Mutating a minibinder against a Caldivirga DUF2203 protein

The target is a DUF2203 domain-containing protein from Caldivirga.

Target sequence: MGRRRRRRTFTVDEANTVINEIRPILGGLMEAYRSGNLATIHEQSMWLIKLSRRLGFMINTRLGIVHFPTLYRGSYRVVLCYRYGEPRVMYWHWIDSHIRMRIRDVKLFGPSGGIKNEEAS

Starting binder: MSKIEFLDKLFTAYQYSEDEDEFKKELKKILKKNKNITKEDLELVFSILIAFGIPKKEAYNWLKEI

A model of the two together, with the target as the first chain:
């Protein structure tokens, strides 16, 4: 059995805590892509990707998009969505959808997400 | 493929692979499509294998076999 990605769920507050911590690095990464700075792209992407696997969120380092798995109305097929430049986590969407929905009530997302009971496979 | 495209494909494979077996399969596809793999490119792949959680010795041996 190969090693598996860590899984957990996030509340909106937990997601925002992560965004506040990573925003400066994500900004540096977006600038590195604009300037073609390959060394910085590599270093900052690796740092963010390692963090994303440890904490259980997903990141598209090229586009500056961060997804946080969450639980919404009994479904785990939902993510909280942040795009670099936004002031905080304000959107959610179904995993299969490009249509972002505005978060109307933060209490509808997650229970406070501990790490699911599987640390490794 | 360009260096940016190569990096994008590597990071995409790392982020979206569910397990080690899927990850290794995606990495092989990327490496086969890149006709001009440099030593620096292989060091990047090694770093991503380590970041995925593969022990250094195992990652090194995997790269030597492909």
């Amino acid at each position: 059995m190969g090693r598996r990605r860590r899984r957990r769920t996030f509340t909106v507050d937990e997601a925002n805590t992560v965004i506040n911590e990573i925003r400066p690095i994500l900004g540096g990464l977006m600038e590195a892509y604009r300037s073609g700075n390959l060394a910085t792209i590599h270093e900052q992407s690796m740092w963010l990707i390692k963090l994303s696997r440890r904490l259980g969120f997903m990141i598209n380092t090229r586009l500056g998009i961060v997804h946080f798995p969450t639980l919404y109305r009994g479904s785990y097929r939902v993510v909280l969505c942040y795009r670099y430049g936004e002031p905080r986590v304000m959107y959610w969407h179904w995993i299969d959808s490009h249509i972002r929905m505005r978060i109307r009530d933060v209490k509808l997302f997650g229970p406070s997400g501990g790490i699911k009971n599987e640390e490794a496979s | 493929m360009s260096k940016i495209e190569f990096l994008d494909k590597l990071f995409t494979a790392y982020q979206y692979s569910e397990d080690e077996d899927e990850f290794k399969k995606e990495l092989k596809k990327i490496l086969k499509k890149n006709k001009n793999i440099t030593k620096e490119d292989l060091e990047l792949v090694f770093s991503i294998l380590i970041a995925f959680g593969i022990p250094k010795k195992e990652a090194y041996n995997w790269l030597k076999e492909i």

Every structure and every verdict on binding here comes from computation, and none from experiment.

1. Our first parent, meaning the best design so far, is the starting binder. Its Phe11, in helix 1, rests against target Ser45 and Ile49, while its loop residue Ile54 grazes target Arg3. Does F11W+I54K retain, exceed or fall short of the parent's binding? It is predicted to fall short, and the parent stays. The variant cannot be placed reliably on the target, so no contacts tell us whether the larger ring or the new charge is responsible.

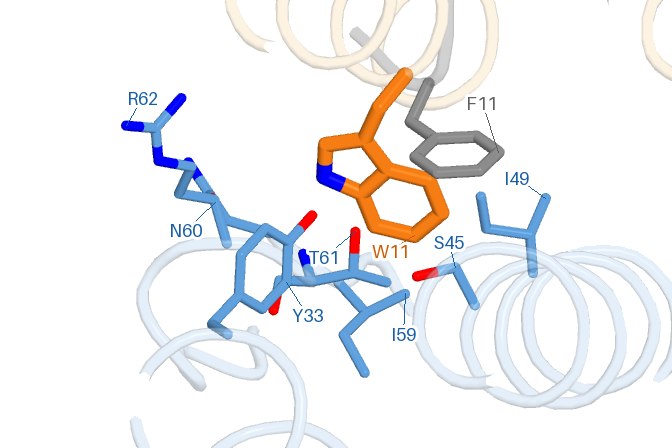
F11W, with the variant laid onto the parent's pose, showing the old side chain in gray, the new in orange and target residues including Ser45 and Ile49 in blue. In every panel, a dashed line is a polar contact in that particular model; some don't hold up in repeat predictions, and the text doesn't count them.

2. Binder Leu7, in helix 1, touches target Ile41, and binder Pro55, in a loop, lies against target Arg3. Does L7Y+P55L make a better binder? No, a worse one by prediction, so neither mutation is kept. No dependable bound arrangement emerges. Tyrosine may crowd the interface, or the loop may miss proline's stiffness, but we cannot separate the two.

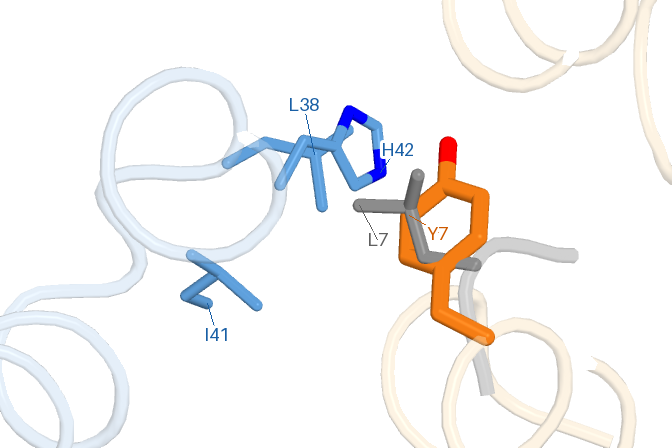
L7Y beside target Leu38, Ile41 and His42.

3. Binder Phe11 sits on target Ser45 and Ile49, and binder Ala51, in helix 3, meets target Lys50. What's the likely effect of F11H+A51G? A large predicted gain in binding, and this becomes the parent. His11 keeps the old partners, adds target Ile41, His42 and Met46, and hydrogen-bonds to His42. Gly51 has no lasting contact. Elsewhere, binder Leu7 reaches target His42, binder Tyr14 reaches target Met46, and binder Asp8 hydrogen-bonds to target Tyr33. A smaller, polar ring plausibly suits this partly polar stretch of target helix, though this round alone cannot divide the credit.

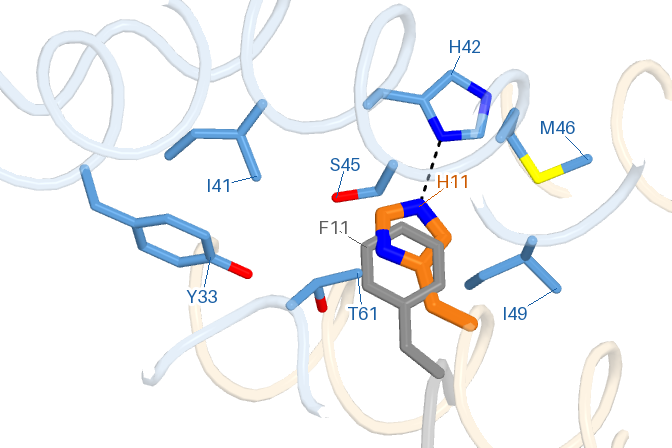
F11H among target Ile41, His42, Ser45, Met46 and Ile49.

4. In helix 3, binder Ile48 leans on target Met46. Will I48V match, beat or trail the parent? It beats it in predicted binding and is carried forward. Val48 still touches Met46, and neighboring binder Ser47 now lies against target His42 and hydrogen-bonds to it. Trimming one carbon seems to let the helix settle while preserving its hydrophobic contact.

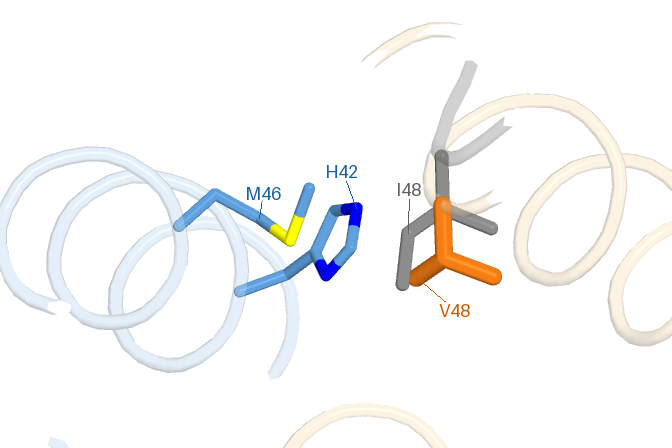
I48V with target His42 and Met46.

5. Binder Ile4, in helix 1, nestles against target Tyr33 and Ile41, and binder Phe52, in helix 3, lies against target Arg53. Does I4E+F52L improve the binder? No, it is predicted to be far worse, and the parent stands. There is no trustworthy complex to inspect. Putting a charged glutamate against a hydrophobic patch could be costly, but so could removing an aromatic ring from beside arginine.

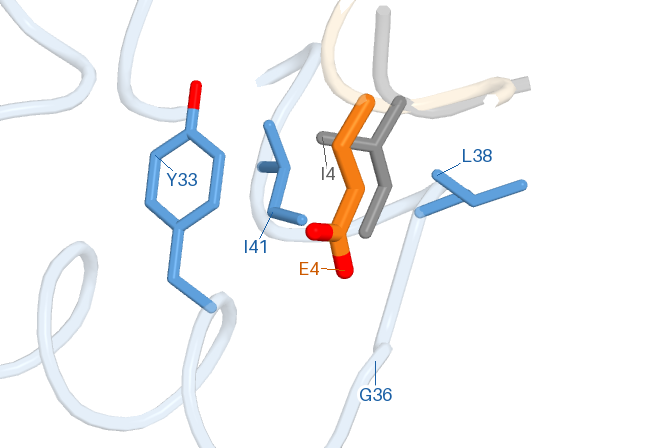
I4E near target Tyr33, Leu38 and Ile41.

6. Binder Asp8, in helix 1, touches and hydrogen-bonds to target Tyr33, while binder Phe52 meets target Arg53. What should we expect from D8P+F52W? A large loss in computed binding, so both are dropped. Pro8 contacts target Arg62 in place of Tyr33, Trp52 only brushes Arg53, and binder Ile4 leaves target Ile41. Proline cannot supply aspartate's hydrogen bond and may distort the helix, although tryptophan's bulk could also contribute.

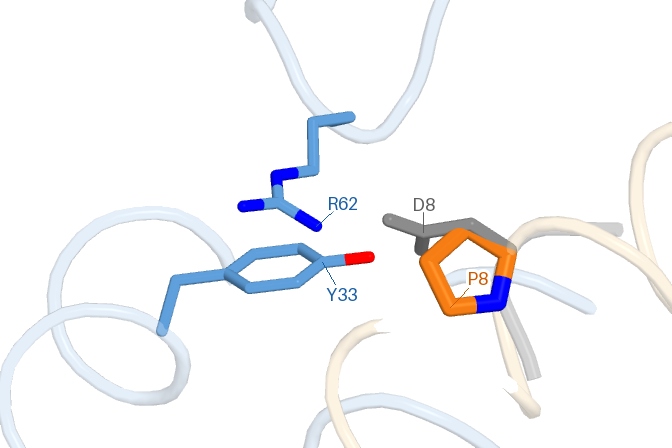
D8P with target Tyr33 and Arg62.

7. Binder Leu44, in helix 3, presses against target His42. Does L44F retain, exceed or fall short of the parent's binding? It falls far short in the prediction and is discarded. Phe44 finds no stable partner, binder Ser47 loses its hold on His42, hydrogen bond included, and binder His11 leaves target Met46. New contacts, from binder Val48 to His42 and from binder Tyr14 and Phe23 to target Met1, do not compensate. The rigid ring probably cannot fit where leucine did.

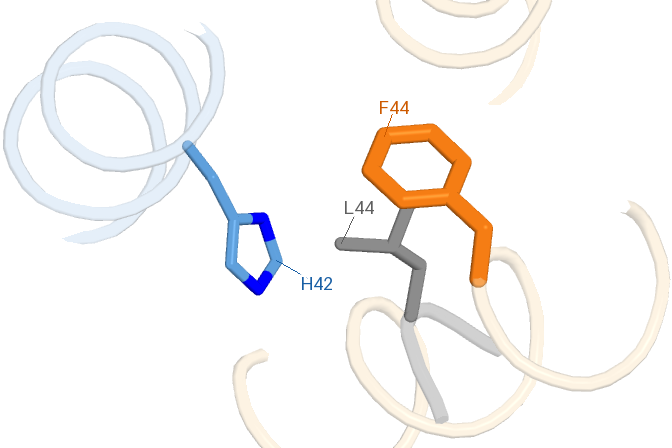
L44F beside target His42.

8. Binder His11 touches target Ile41, His42, Ser45, Met46 and Ile49, with a hydrogen bond to His42. Does H11F make this a better binder? No, a much worse one as modelled, so histidine stays. Phenylalanine keeps most of the packing but cannot form that bond. Binder Ser47 also loses its bond to His42, and binder Gln15 trades its bond to the target Ile59 backbone for one to target Ser52. This reversal isolates position 11 and suggests that histidine's polar ring supplies something packing alone does not.

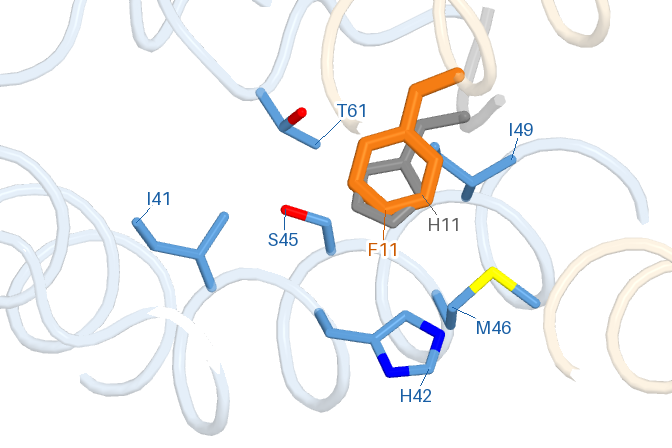
H11F among target Ile41, His42, Ser45, Met46 and Ile49.

9. Binder Tyr14, in helix 1, spans target Met46, Ile49 and Arg53, and its backbone hydrogen-bonds to Arg53. What's the likely effect of Y14M? Likely no real change in predicted binding, and the parent keeps tyrosine. Met14 covers target Met46, Ile49 and Lys50 and preserves the backbone bond, though binder His11 slips off Met46. A long hydrophobic side chain apparently serves about as well as the ring.

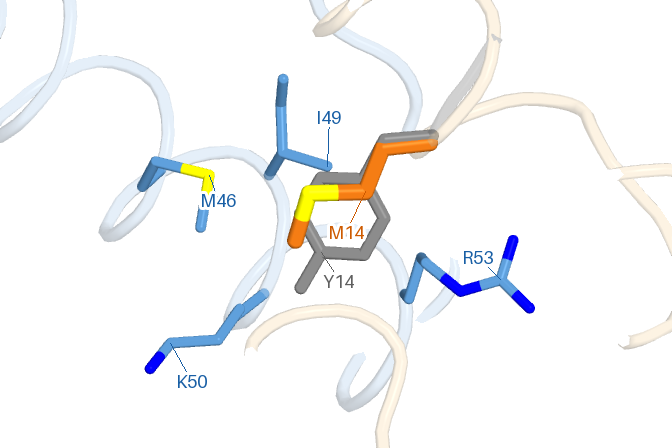
Y14M against target Met46, Ile49, Lys50 and Arg53.

10. Binder Leu7 now contacts target Leu38, Ile41 and His42, and binder His11 lies along the same target helix, bonded to His42. Will L7K+H11E equal, surpass or lag behind the parent? It is predicted to lag far behind and is set aside. Its position on the target is too uncertain to read contacts from. Both mutations put charge on a substantially hydrophobic surface, where shedding water may be expensive, but neither can be blamed alone.

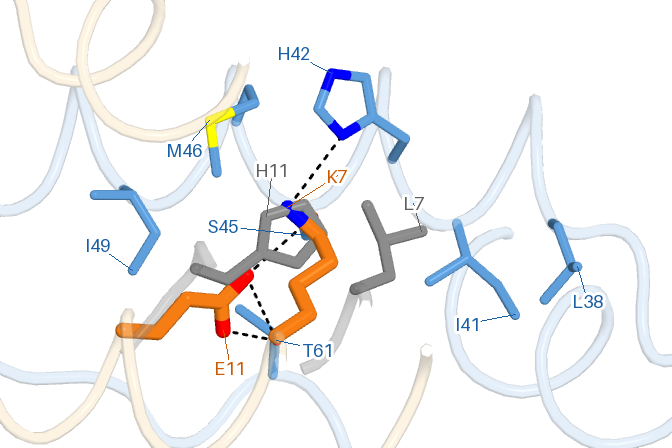
L7K+H11E with target Leu38, Ile41, His42, Ser45, Met46 and Ile49.

11. Binder Tyr16, in helix 1, only skims target Arg53 and Met58, and binder Tyr60, in helix 4, has no consistent target contact. Does Y16F+Y60K make a better binder? Yes, it is predicted to, and both mutations enter the parent. Phe16 settles against Met58, while Lys60 stays off the interface. Removing the hydroxyl may suit the nonpolar methionine, but an indirect benefit from lysine remains possible.

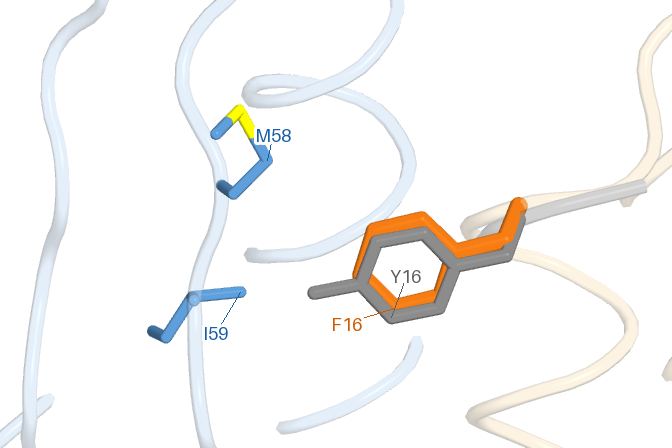
Y16F beside target Met58 and Ile59.

12. Binder Ser47, in helix 3, touches target His42 and hydrogen-bonds to it. What is S47F likely to do? It causes a large drop in modelled binding, so serine stays. Phe47 bonds to His42 only through its backbone. Binder Val48 shifts from target Met46 to His42, binder Tyr14 leaves Met46, and binder Phe16 leaves target Met58. Although other contacts form, replacing a small hydroxyl side chain with a ring appears to push the binder into a poorer fit.

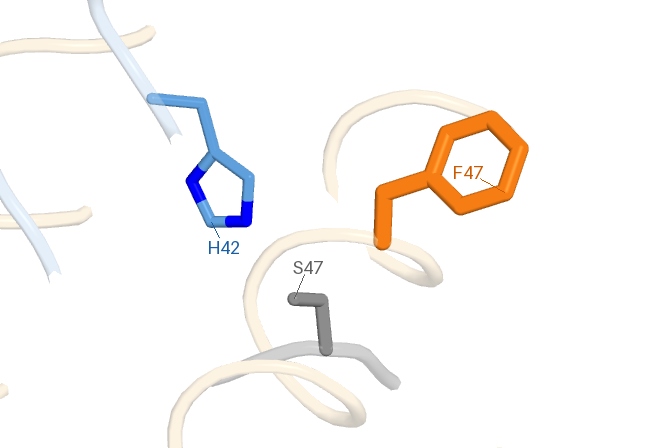
S47F next to target His42.

13. In the current parent, binder Leu44 still rests on target His42. With Phe16 and Lys60 now in the binder, does L44F retain, exceed or fall short of the parent's binding? It again falls far short by prediction, and leucine stays. Phe44 makes no lasting contact and binder Ser47 parts from His42. Binder Val48 gains a backbone bond to His42 but loses target Met46. A similar disruption in both backgrounds strengthens the inference that this site cannot accommodate the ring.

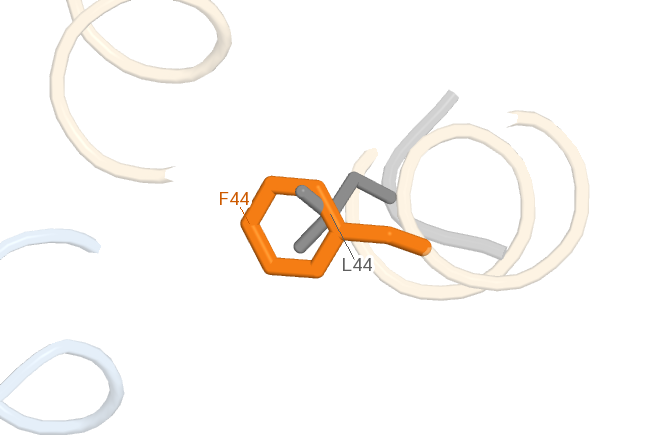
L44F, with the parent binder laid onto the variant's pose.

14. Near the start of helix 1, binder Lys3 lies against target Leu38. Does K3W improve the binder? No, its predicted binding is far weaker, and it is not kept. Trp3 still touches Leu38, so the local contact does not explain the loss. Farther away, binder Tyr14, Phe16 and Leu44 lose target Met46, Met58 and His42, respectively, while binder Phe52 moves onto target Met46 and Ile49. Bulk at this end may tilt the whole binder.

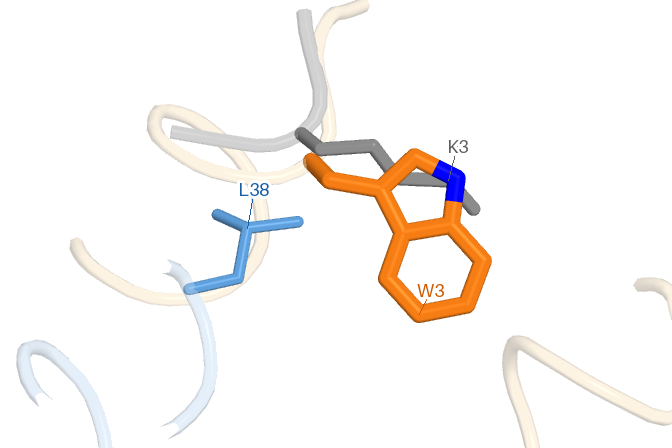
K3W beside target Leu38.

15. Binder Phe46, in helix 3, makes no sustained contact with the target. What's the likely effect of F46Y? A predicted loss in binding, so phenylalanine remains. Tyr46 is also off the interface, yet binder Tyr14 stops packing against target Arg53 and binder Phe16 leaves target Met58. The contacts offer no direct cause; perhaps the hydroxyl disturbs the binder's own packing.

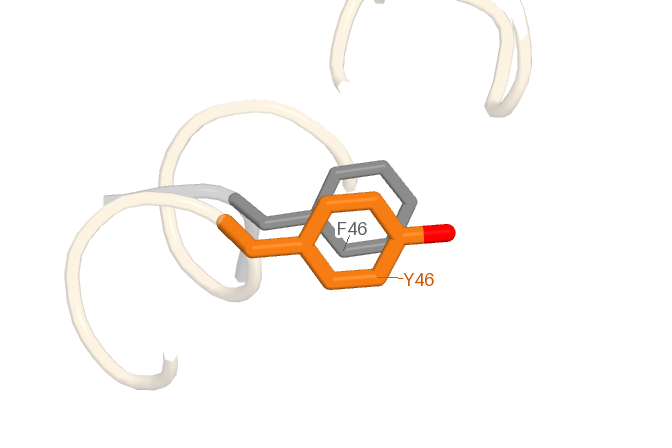
F46Y, with no target residue close enough to be drawn.

16. Binder Asp8 hydrogen-bonds to target Tyr33. Also in helix 1, binder Gln15 touches target Ile49, bonds to the backbone of target Ile59, and uses its own backbone to bond to target Arg53. Will D8F+Q15F match, beat or trail the parent? It trails by a wide margin in predicted binding and is dropped. Phe8 meets target Arg62, while Phe15 meets target Ile49 and Met58 and keeps the Arg53 bond. The bonds to Tyr33 and Ile59 vanish, and binder Phe16 and Leu44 lose their partners. Added hydrophobic surface seems a poor exchange for those polar links, though either mutation might dominate.

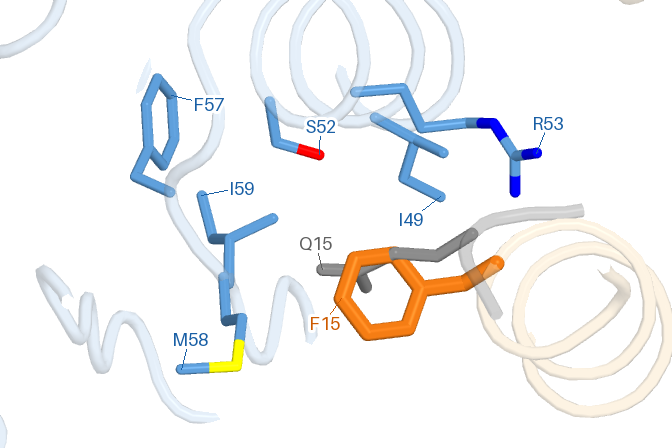
Q15F among target Ile49, Ser52, Arg53, Met58 and Ile59.

17. Binder Ser2, in the loop before helix 1, has no regular partner on the target. Does S2T make this a better binder? No, it is predicted to be about the same, and the parent is unchanged. Thr2 has no steady partner either, as seems reasonable for a conservative change outside the interface.

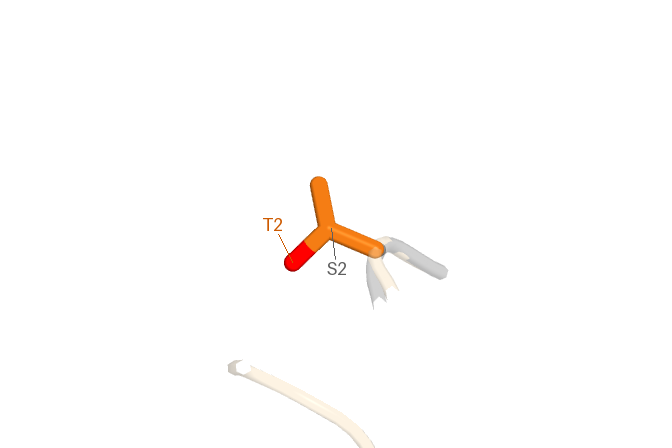
S2T, with no target residue near enough to appear.

18. Binder His11 hydrogen-bonds to target His42 and lies against it and target Ser45, Met46 and Ile49. What should we expect from H11L? A large predicted loss, so histidine is retained. Leu11 touches only Ile49, binder Leu44 and Ser47 stop packing against His42, and binder Phe16 leaves target Met58. Like phenylalanine, leucine lacks a hydrogen-bonding side chain, which suggests that this site favors polarity together with a compact ring.

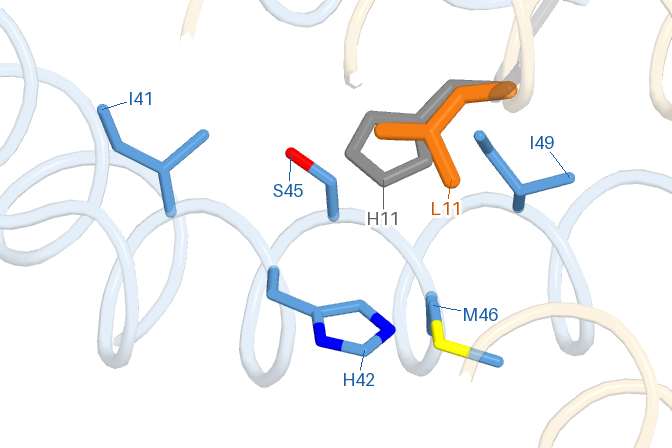
H11L with target Ile41, His42, Ser45, Met46 and Ile49.

The best design overall is the parent from round 11, carrying F11H+Y16F+I48V+A51G+Y60K. It is predicted to bind far better than the starting binder, and its interface is modelled with confidence.

Final binder: MSKIEFLDKLHTAYQFSEDEDEFKKELKKILKKNKNITKEDLELVFSVLIGFGIPKKEAKNWLKEI

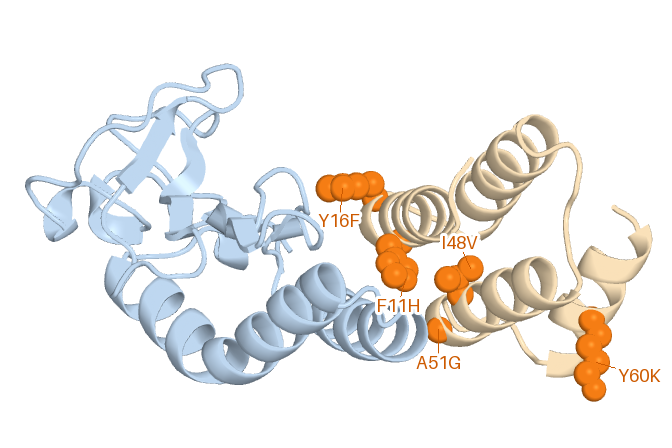
The whole final complex, with the target pale blue, the binder pale orange and side chains that differ from the start as orange spheres.

So what does this target want from a binder? The predictions favor a close, partly polar fit around target His42. On the binder, that means histidine at 11 and a small serine at 47 to form hydrogen bonds, leucine at 44 alongside, and valine in preference to isoleucine at 48, against target Met46.

Binder helix 1 carries most of the remaining interface. The favored design sets hydrophobic Ile4 and Leu7 against target Ile41, and uses polar Asp8 and Gln15 to bond to target Tyr33 and the target Ile59 backbone, although these positions were changed only in pairs. Binder position 14 accepts tyrosine or methionine over target Met46 and Ile49. Binder Phe16 covers target Met58, but its individual benefit, like that of binder Gly51 and Lys60, is unresolved.

The predictions disfavor phenylalanine or leucine at binder position 11, large rings at 3, 44 and 47, and an added hydroxyl at 46. With less certainty about the individual causes, they also argue against charges at 4, 7 and 11, proline at 8, and exchanging the polar side chains at 8 and 15 for aromatic bulk.